# Designing a minibinder against an SRPBCC domain-containing protein

A tryptophan stood out among the small and polar residues of one loop of the target, an SRPBCC domain-containing protein. Nearby, helices rich in proline, leucine and valine completed the site for a 78-residue minibinder. All the structures and binding effects described here were computed, and none was measured.

Target sequence: MRAWIMAAALAAAAGTAQAEVVDAQAGGFQVRETVEVAAKPDAVWKALVDVGGWWSSDHTWSGDAKNLSLDPKPGGCWCERWPDGGAQHMTVTFVQSNRELRTTGALGPLSMMAVSGAMTFKLQPKGEGTTLTVTYSVGGYAPQGLAGLAAPVDGVLKAQVERLGRYAATGKP

Starting binder: MTLREELERIVIQTARRKGFDVRHLNYNDIDEIMDELEELVEEGKYDDVARKYGMDDRELMAEFLEILMDDDFWERAA

In silico complex, binder last:
């Protein structure tokens, strides 16, 4: 699309992600975030797995993103630990270093519901940079259906993916 | 006033009554606000709201959760 090319150029300069609710239905939803990162895939990968460096502290249980860790191997945990507790944000289901990380889980307050999803981080080389695409597909049980949760989830992930892009490019989220 | 607007006011009132700084909520804070809303719903506090919009308690709590997860809402409330 001609318009997204201009937005992608601005996103690379400013770290702005293109955010999209791909589909939203009673049984589930899919959101997708795309950002152009001024860093090569190996640098983006290194930033990605250092999850405490870019994930927002407001979107944690403890209030401190330094308590997050991500072990990038099948069955590895994207976990948070604090003195009297802990939370499993996601579990790693698939890894191709510098290319793709796939996880399963219920993001934040979704973990209070009978839902779960698949979150995929895909890194595609583009010149001296990377096109980073993050997709999250969620399904399960909700009395009102899940469609109304798509926009809030999209908003959260857009902000986090923008932080990841900046962190990978500059060392700051 | 719409359903969403009415529920947003309830969420803000509940968060502020509990002493939360709505500009800096973490997930544990959200969980505590949700727990308080659940107690109030179970006590019948919002039976009139539920009846007005034809909702049962589960549907009402689901609507509150949608609001609690909405960063744009919290930015407006700050």
């Amino acid at each position: 699309m001609r318009a997204w090319i201009m937005a992608a150029a601005l996103a690379a300069a400013a770290g702005t992600a293109q955010a999209e609710v791909v589909d939203a239905q009673a049984g589930g939803f899919q959101v997708r975030e795309t950002v152009e990162v001024a860093a090569k895939p190996d640098a983006v990968w290194k930033a990605l797995v250092d999850v405490g460096g870019w994930w927002s502290s407001d979107h944690t249980w403890s209030g401190d993103a330094k308590n997050l860790s991500l072990d990038p191997k099948p069955g590895g945990c994207w976990c948070e630990r604090w003195p009297d507790g802990g939370a499993q944000h996601m579990t790693v289901t698939f890894v191709q270093s510098n290319r793709e990380l796939r996880t399963t889980g219920a993001l934040g307050p979704l973990s209070m519901m009978a839902v779960s999803g698949a979150m995929t981080f895909k890194l595609q080389p583009k010149g001296e940079g990377t096109t980073l695409t993050v997709t999250y597909s969620v399904g399960g049980y909700a009395p009102q259906g899940l469609a109304g949760l798509a926009a809030p989830v999209d908003g959260v992930l857009k902000a986090q993916v923008e932080r990841l892009g900046r962190y990978a490019a500059t060392g700051k989220p | 006033m719409t359903l969403r607007e009415e529920l947003e006011r309830i969420v803000i009132q509940t968060a502020r009554r509990k002493g939360f700084d709505v500009r800096h909520l973490n997930y544990n804070d959200i969980d505590e606000i949700m727990d308080e809303l659940e107690e109030l719903v179970e006590e019948g506090k919002y039976d009139d709201v539920a009846r007005k919009y034809g909702m049962d308690d589960r549907e009402l709590m689901a609507e509150f959760l949608e609001i609690l997860m909405d960063d744009d809402f919290w930015e407006r409330a700050a």

At the start, binder Y27 in helix 2 lay against target H59, T60, W61, G108 and P109, with a hydrogen bond to H59 and a backbone-to-backbone one to T60. Binder helix 4 covered a second patch, including target L110, M113, Q144 and G148. Each mutant was made from and compared with the best design so far, called the reference.

1. The mutant with Y27->R and M55->F was predicted to bind far more weakly, and no reliable complex emerged. Binder M55 had no lasting target contact, so replacing the well-packed ring of Y27 with a flexible, charged chain was the likelier cause.

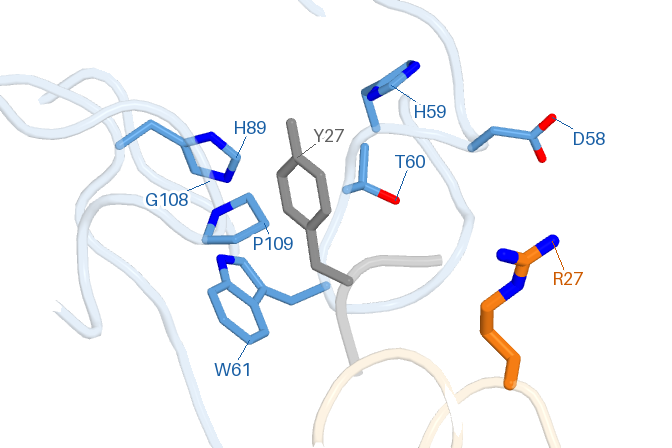
Y27->R overlaid on the reference pose near target H59, W61 and P109, with the old side chain gray, the new one orange and target residues blue. Throughout, dashed lines are the polar contacts of just the one model drawn; the text follows the consensus of the predictions, so the two can differ.

2. N26->Y alone made predicted binding much weaker. The binder's loop asparagine had rested against target G63, and the mutant could not be placed with confidence. A bulky ring may have fitted poorly so close to the target's backbone.

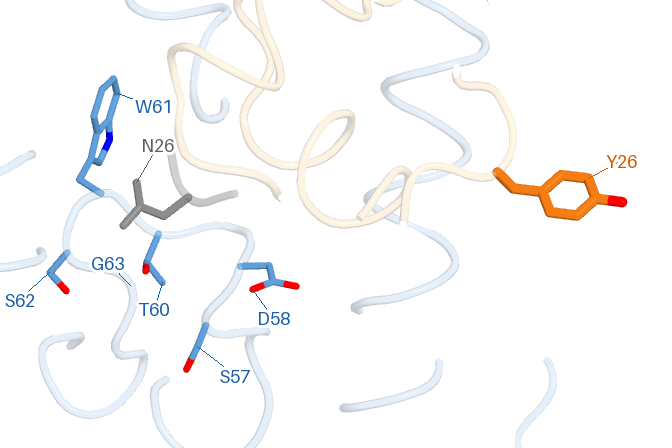
N26->Y on the reference pose, beside target D58, S62 and G63.

3. With N28->S, the binder was predicted to bind more tightly. Asparagine had only grazed target W61, whereas serine hydrogen-bonded to its backbone, probably because the shorter side chain put a hydroxyl at a suitable distance. This mutant became the reference.

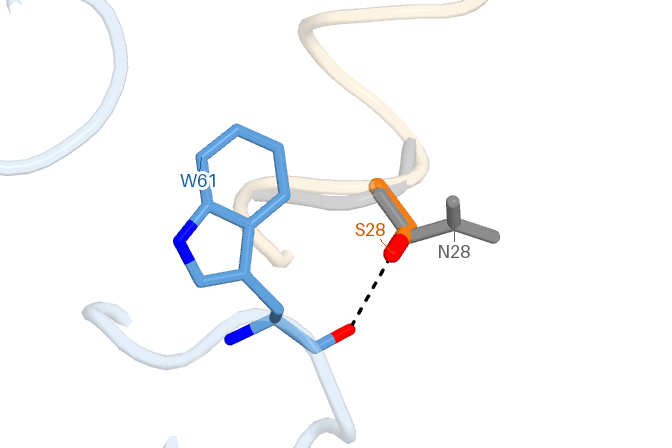
N28->S next to target W61.

4. Combining L25->M, E66->D, M69->V and D71->A gave far weaker predicted binding and no dependable pose. Binder M69 had touched target P109 and L110, binder E66 had met target G148 and L149, and binder D71 had hydrogen-bonded to target H59. Shortening all three plausibly cost them their reach, though no single mutation could be blamed.

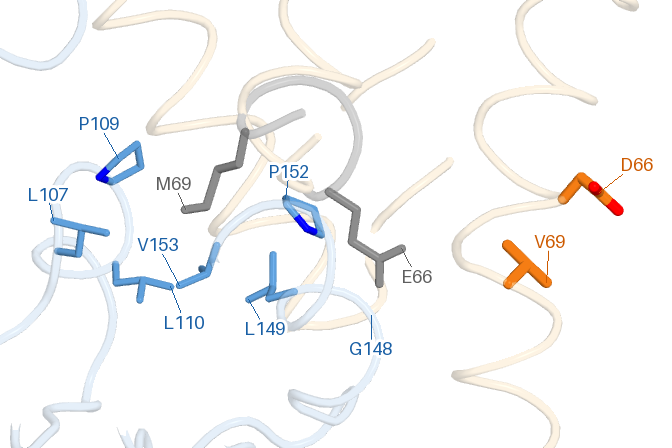
M69->V and E66->D on the reference pose, with target P109, L110, G148 and L149.

5. R58->Q left predicted binding about the same. Arginine had lain against target P143 and Q144; glutamine kept only Q144 but added a hydrogen bond to it. The trade seemed even, and the reference stood.

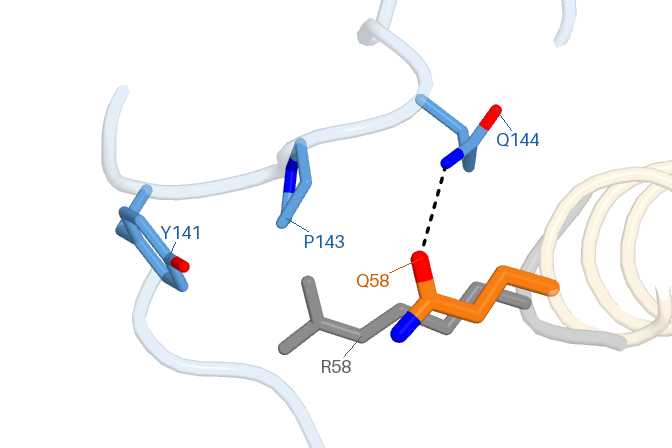
R58->Q near target P143 and Q144.

6. The pair N26->Y and Y27->L was predicted to bind far more weakly. Both positions kept their target neighbors, so the contacts did not explain the drop. N26->Y had already been damaging alone, leaving leucine's share unclear.

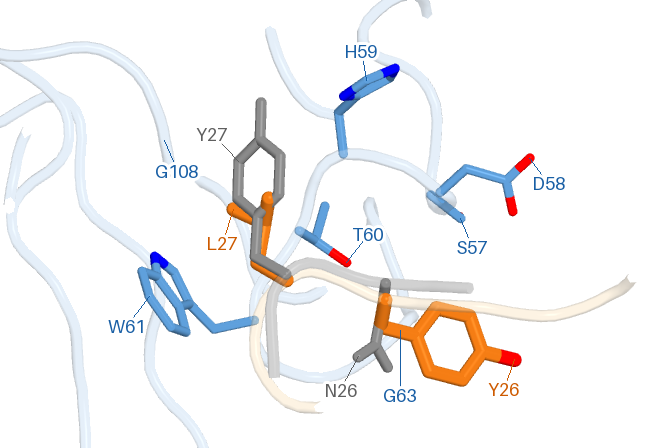
Y27->L and N26->Y beside target H59, T60, W61 and G63.

7. On its own, Y27->N weakened predicted binding. Asparagine held on to target H59, T60 and W61, including the backbone bond, but no longer reached G108 or P109. A new contact between binder M34 and target M112 apparently did not make up the loss.

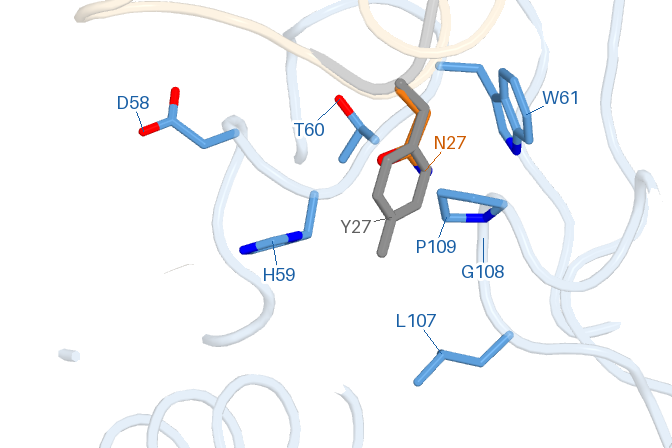
Y27->N among target H59, T60, W61 and P109.

8. Predicted binding was essentially unchanged by L25->I. Either side chain merely brushed target D58. Binder I30 gained a contact with target P109, without evident benefit, and the mutant was not kept.

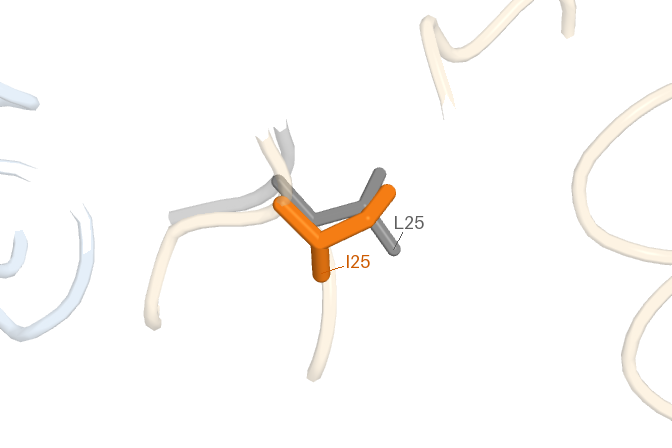
L25->I, with no target residue close enough to be drawn.

9. The Y27->H mutant was predicted to bind much more weakly and had no trustworthy pose. Histidine's smaller, more polar ring seemed unable to stand in for tyrosine between target W61 and P109, although size alone could not explain why it fared worse than asparagine.

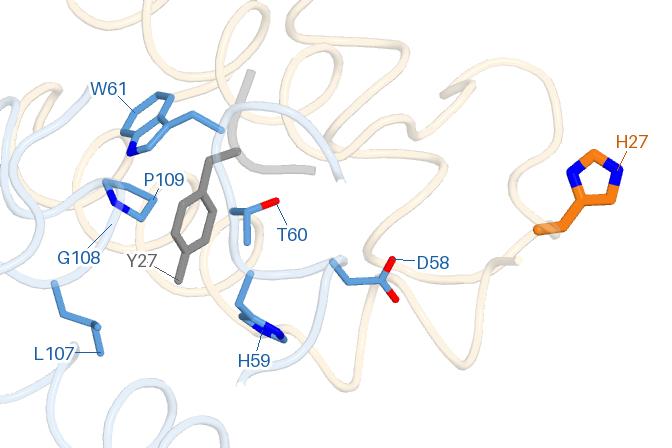
Y27->H on the reference pose, near target H59, W61 and P109.

10. Y27->I also led to far weaker predicted binding. Isoleucine lost target G108 and P109, and binder S28 lost its hydrogen bond to the backbone of target W61, while binder N26 gained one. Branching close to the main chain may have disturbed the local fit.

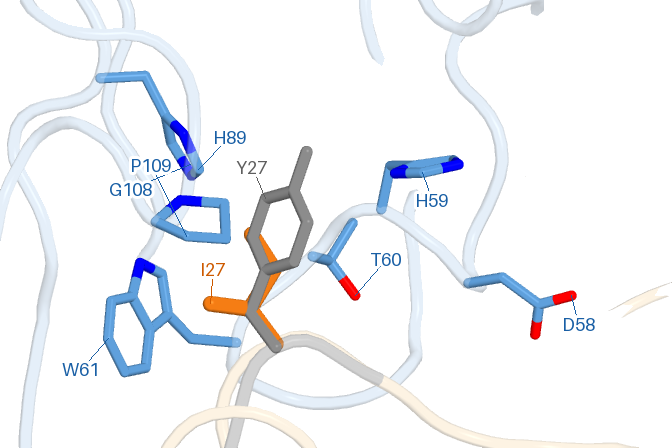
Y27->I with target T60, W61, G108 and P109.

11. A mutant carrying N26->T, Y27->F, S28->N and E66->K was predicted to bind more weakly. Phenylalanine preserved tyrosine's contacts, but binder T26 only skimmed the target loop, N28 lacked serine's bond to target W61, and K66 gave up target L149, which binder M69 now touched. Any of these losses could have contributed.

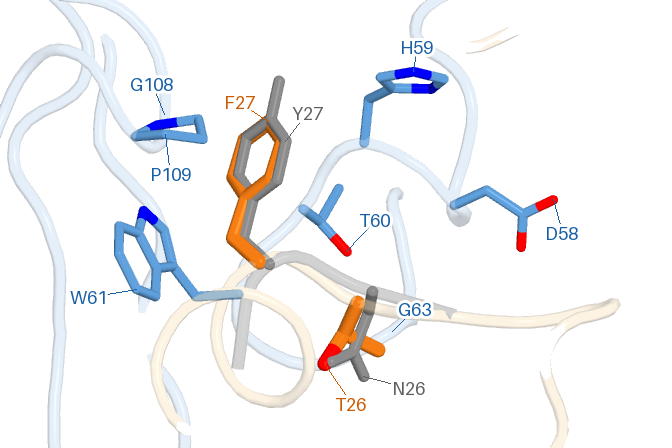
Y27->F and N26->T near target W61, G63 and P109.

12. Together, H24->Y and M69->W sharply weakened predicted binding. Binder position 24 lost only a faint touch on target D58. The tryptophan kept target P109 and L110 and added L107, L149, P152, V153 and V156. The extra contacts did not explain the result; perhaps the large ring crowded this hydrophobic patch.

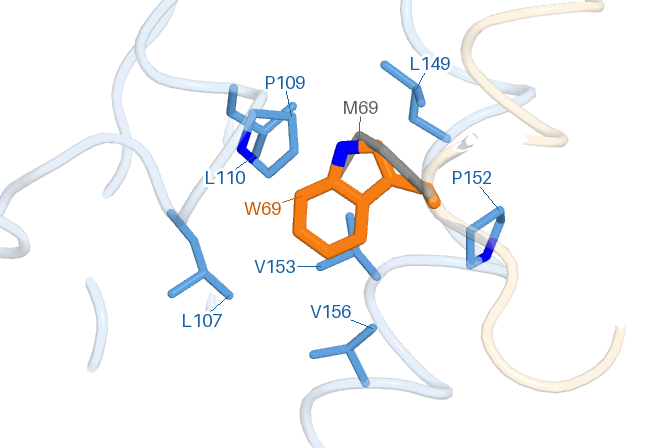
M69->W among target L107, P109, L110, L149 and V153.

13. Weaker binding was predicted for K18->L, Y27->F, S28->N and R58->E. Binder position 18 stayed off the interface, F27 kept the ring's contacts, and this time N28 did bond to the backbone of target W61, as did N26. Binder E58 lost target P143 and binder N26 lost target G63, but the cause remained unresolved.

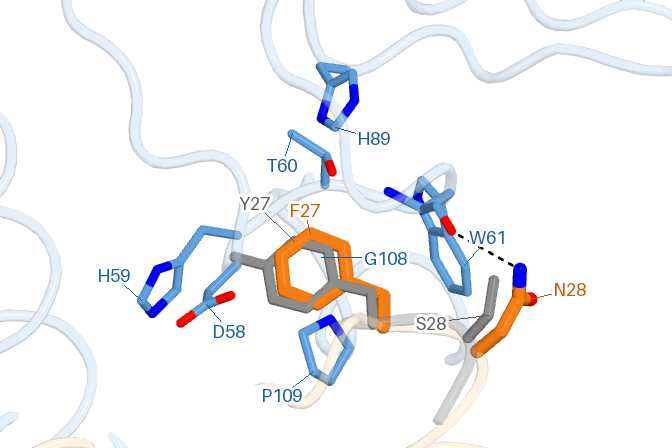
Y27->F and S28->N beside target H59, T60 and W61.

14. With Y27->R and D31->N, the binder was predicted to bind far more weakly and found no convincing placement. Binder D31 had touched target M112, but the resemblance to the first mutant pointed to arginine as a poor replacement for the ring.

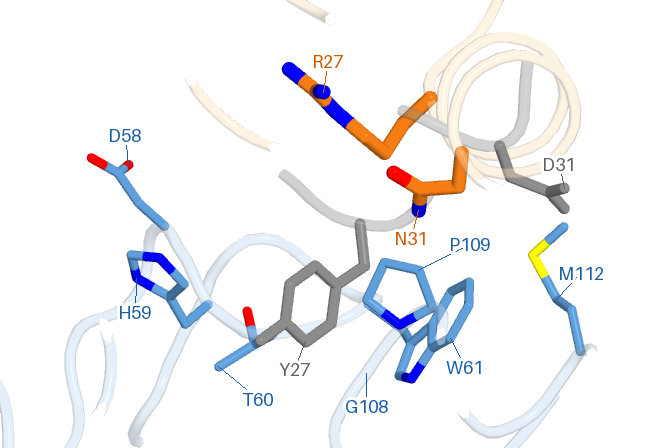
Y27->R and D31->N on the reference pose, with target W61, P109 and M112.

15. Y27->E greatly weakened predicted binding and left the pose uncertain. Placing a carboxylate where tyrosine had met target W61 and P109 would probably strip water from the charge with little in return.

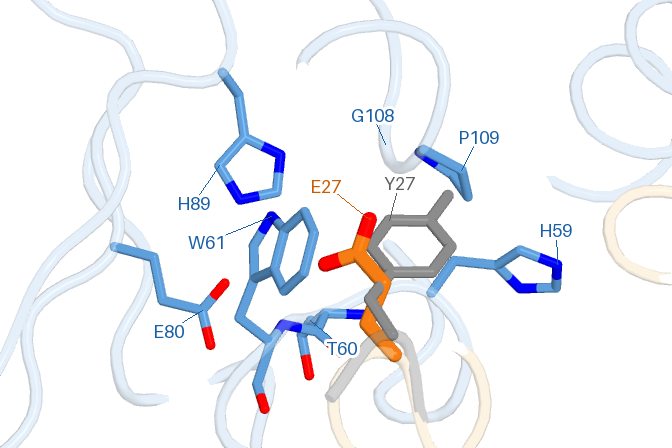
Y27->E on the reference pose, near target H59, W61, E80 and P109.

16. The combination of L25->I, Y27->N, D31->V and R58->Q was predicted to bind more tightly and became the reference. Binder N27 again fell short of target P109, but binder I30 now covered it, and Q58 hydrogen-bonded to target Q144. Binder V31 touched both target W61 and M112, where aspartate had reached only M112. Singly, the other three mutations had been neutral or harmful, which suggested that a nonpolar valine suited these nonpolar neighbors. It was never tested alone, however, and may have needed its partners.

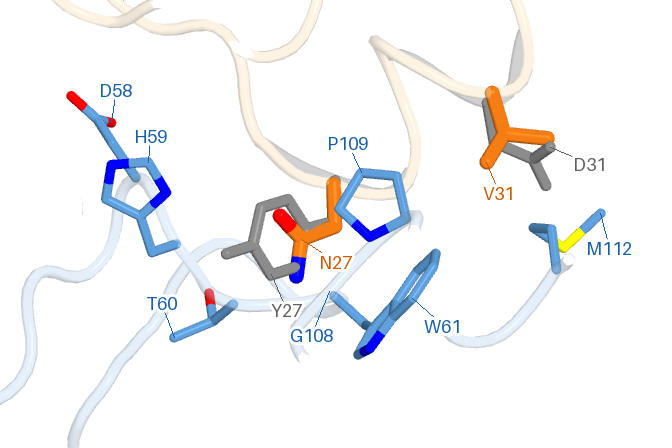
Y27->N and D31->V with target T60, W61, P109 and M112.

17. Adding N26->T and N27->D produced far weaker predicted binding. Binder D27 hydrogen-bonded to target D58, H59 and T60, yet binder S28 lost its bond to target W61 and T26 made only glancing contact. That loss, or a new negative charge near target D58, may have outweighed the gains.

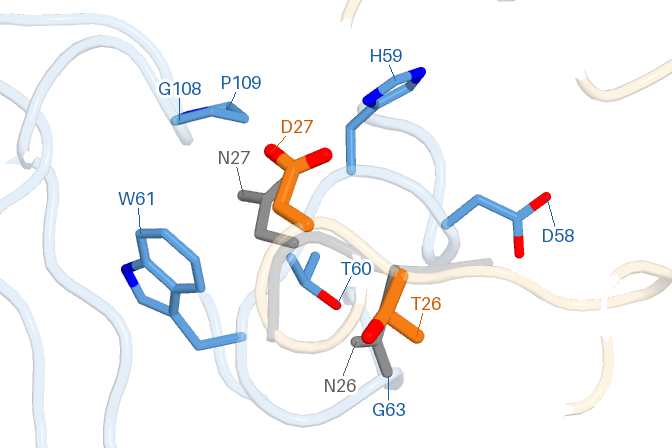
N27->D and N26->T near target D58, H59, T60 and G63.

18. The mutant with V11->A and M34->Y was predicted to bind more tightly, and both mutations were kept. Binder position 11 made no stable target contact before or after. Binder Y34 reached target M112, which methionine had not steadily done, and binder S28 settled against target W61. A ring against methionine is often favorable, making Y34 the likelier contributor, though it was not isolated.

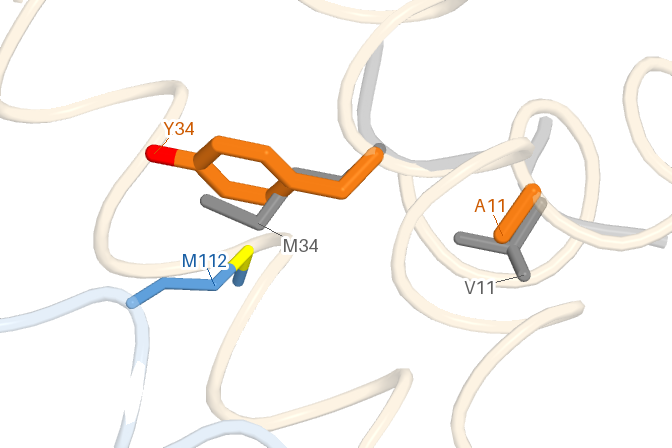
M34->Y and V11->A, with target M112.

This last mutant was the best overall. It had a confidently modelled interface and was predicted to bind far more tightly than the start, carrying V11->A, L25->I, Y27->N, N28->S, D31->V, M34->Y and R58->Q.

Final binder: MTLREELERIAIQTARRKGFDVRHINNSDIVEIYDELEELVEEGKYDDVARKYGMDDQELMAEFLEILMDDDFWERAA

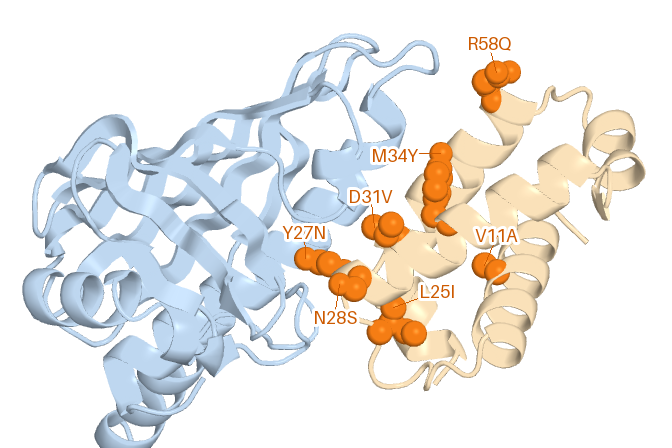
The final complex, with the target pale blue, the binder pale orange and side chains that differ from the start as orange spheres.

The predictions favored a binder that met the target's W61 loop with compact, uncharged polar residues: N26 against target D58 and G63, N27 paired with the backbone of target T60, and S28 bonded to the backbone of target W61. Further along helix 2 they favored nonpolar or aromatic side chains, with I30, V31 and Y34 covering target P109, W61 and M112. Tyrosine beat every lone replacement at binder position 27, and asparagine came out ahead only in a combination where binder I30 took over the contact with target P109.

The rest of the favored interface set binder Q58 and A62 against target Q144, L65 and E66 against target L149, M69 against target P109 and L110, and D70 against target P152, with D71 hydrogen-bonded to target H59. On the binder, the predictions argued against tyrosine at 26 and against histidine, isoleucine or a charge at 27. Less certainly, since the mutations came in groups, they also disfavored enlarging M69 to tryptophan or shortening E66, M69 and D71 together.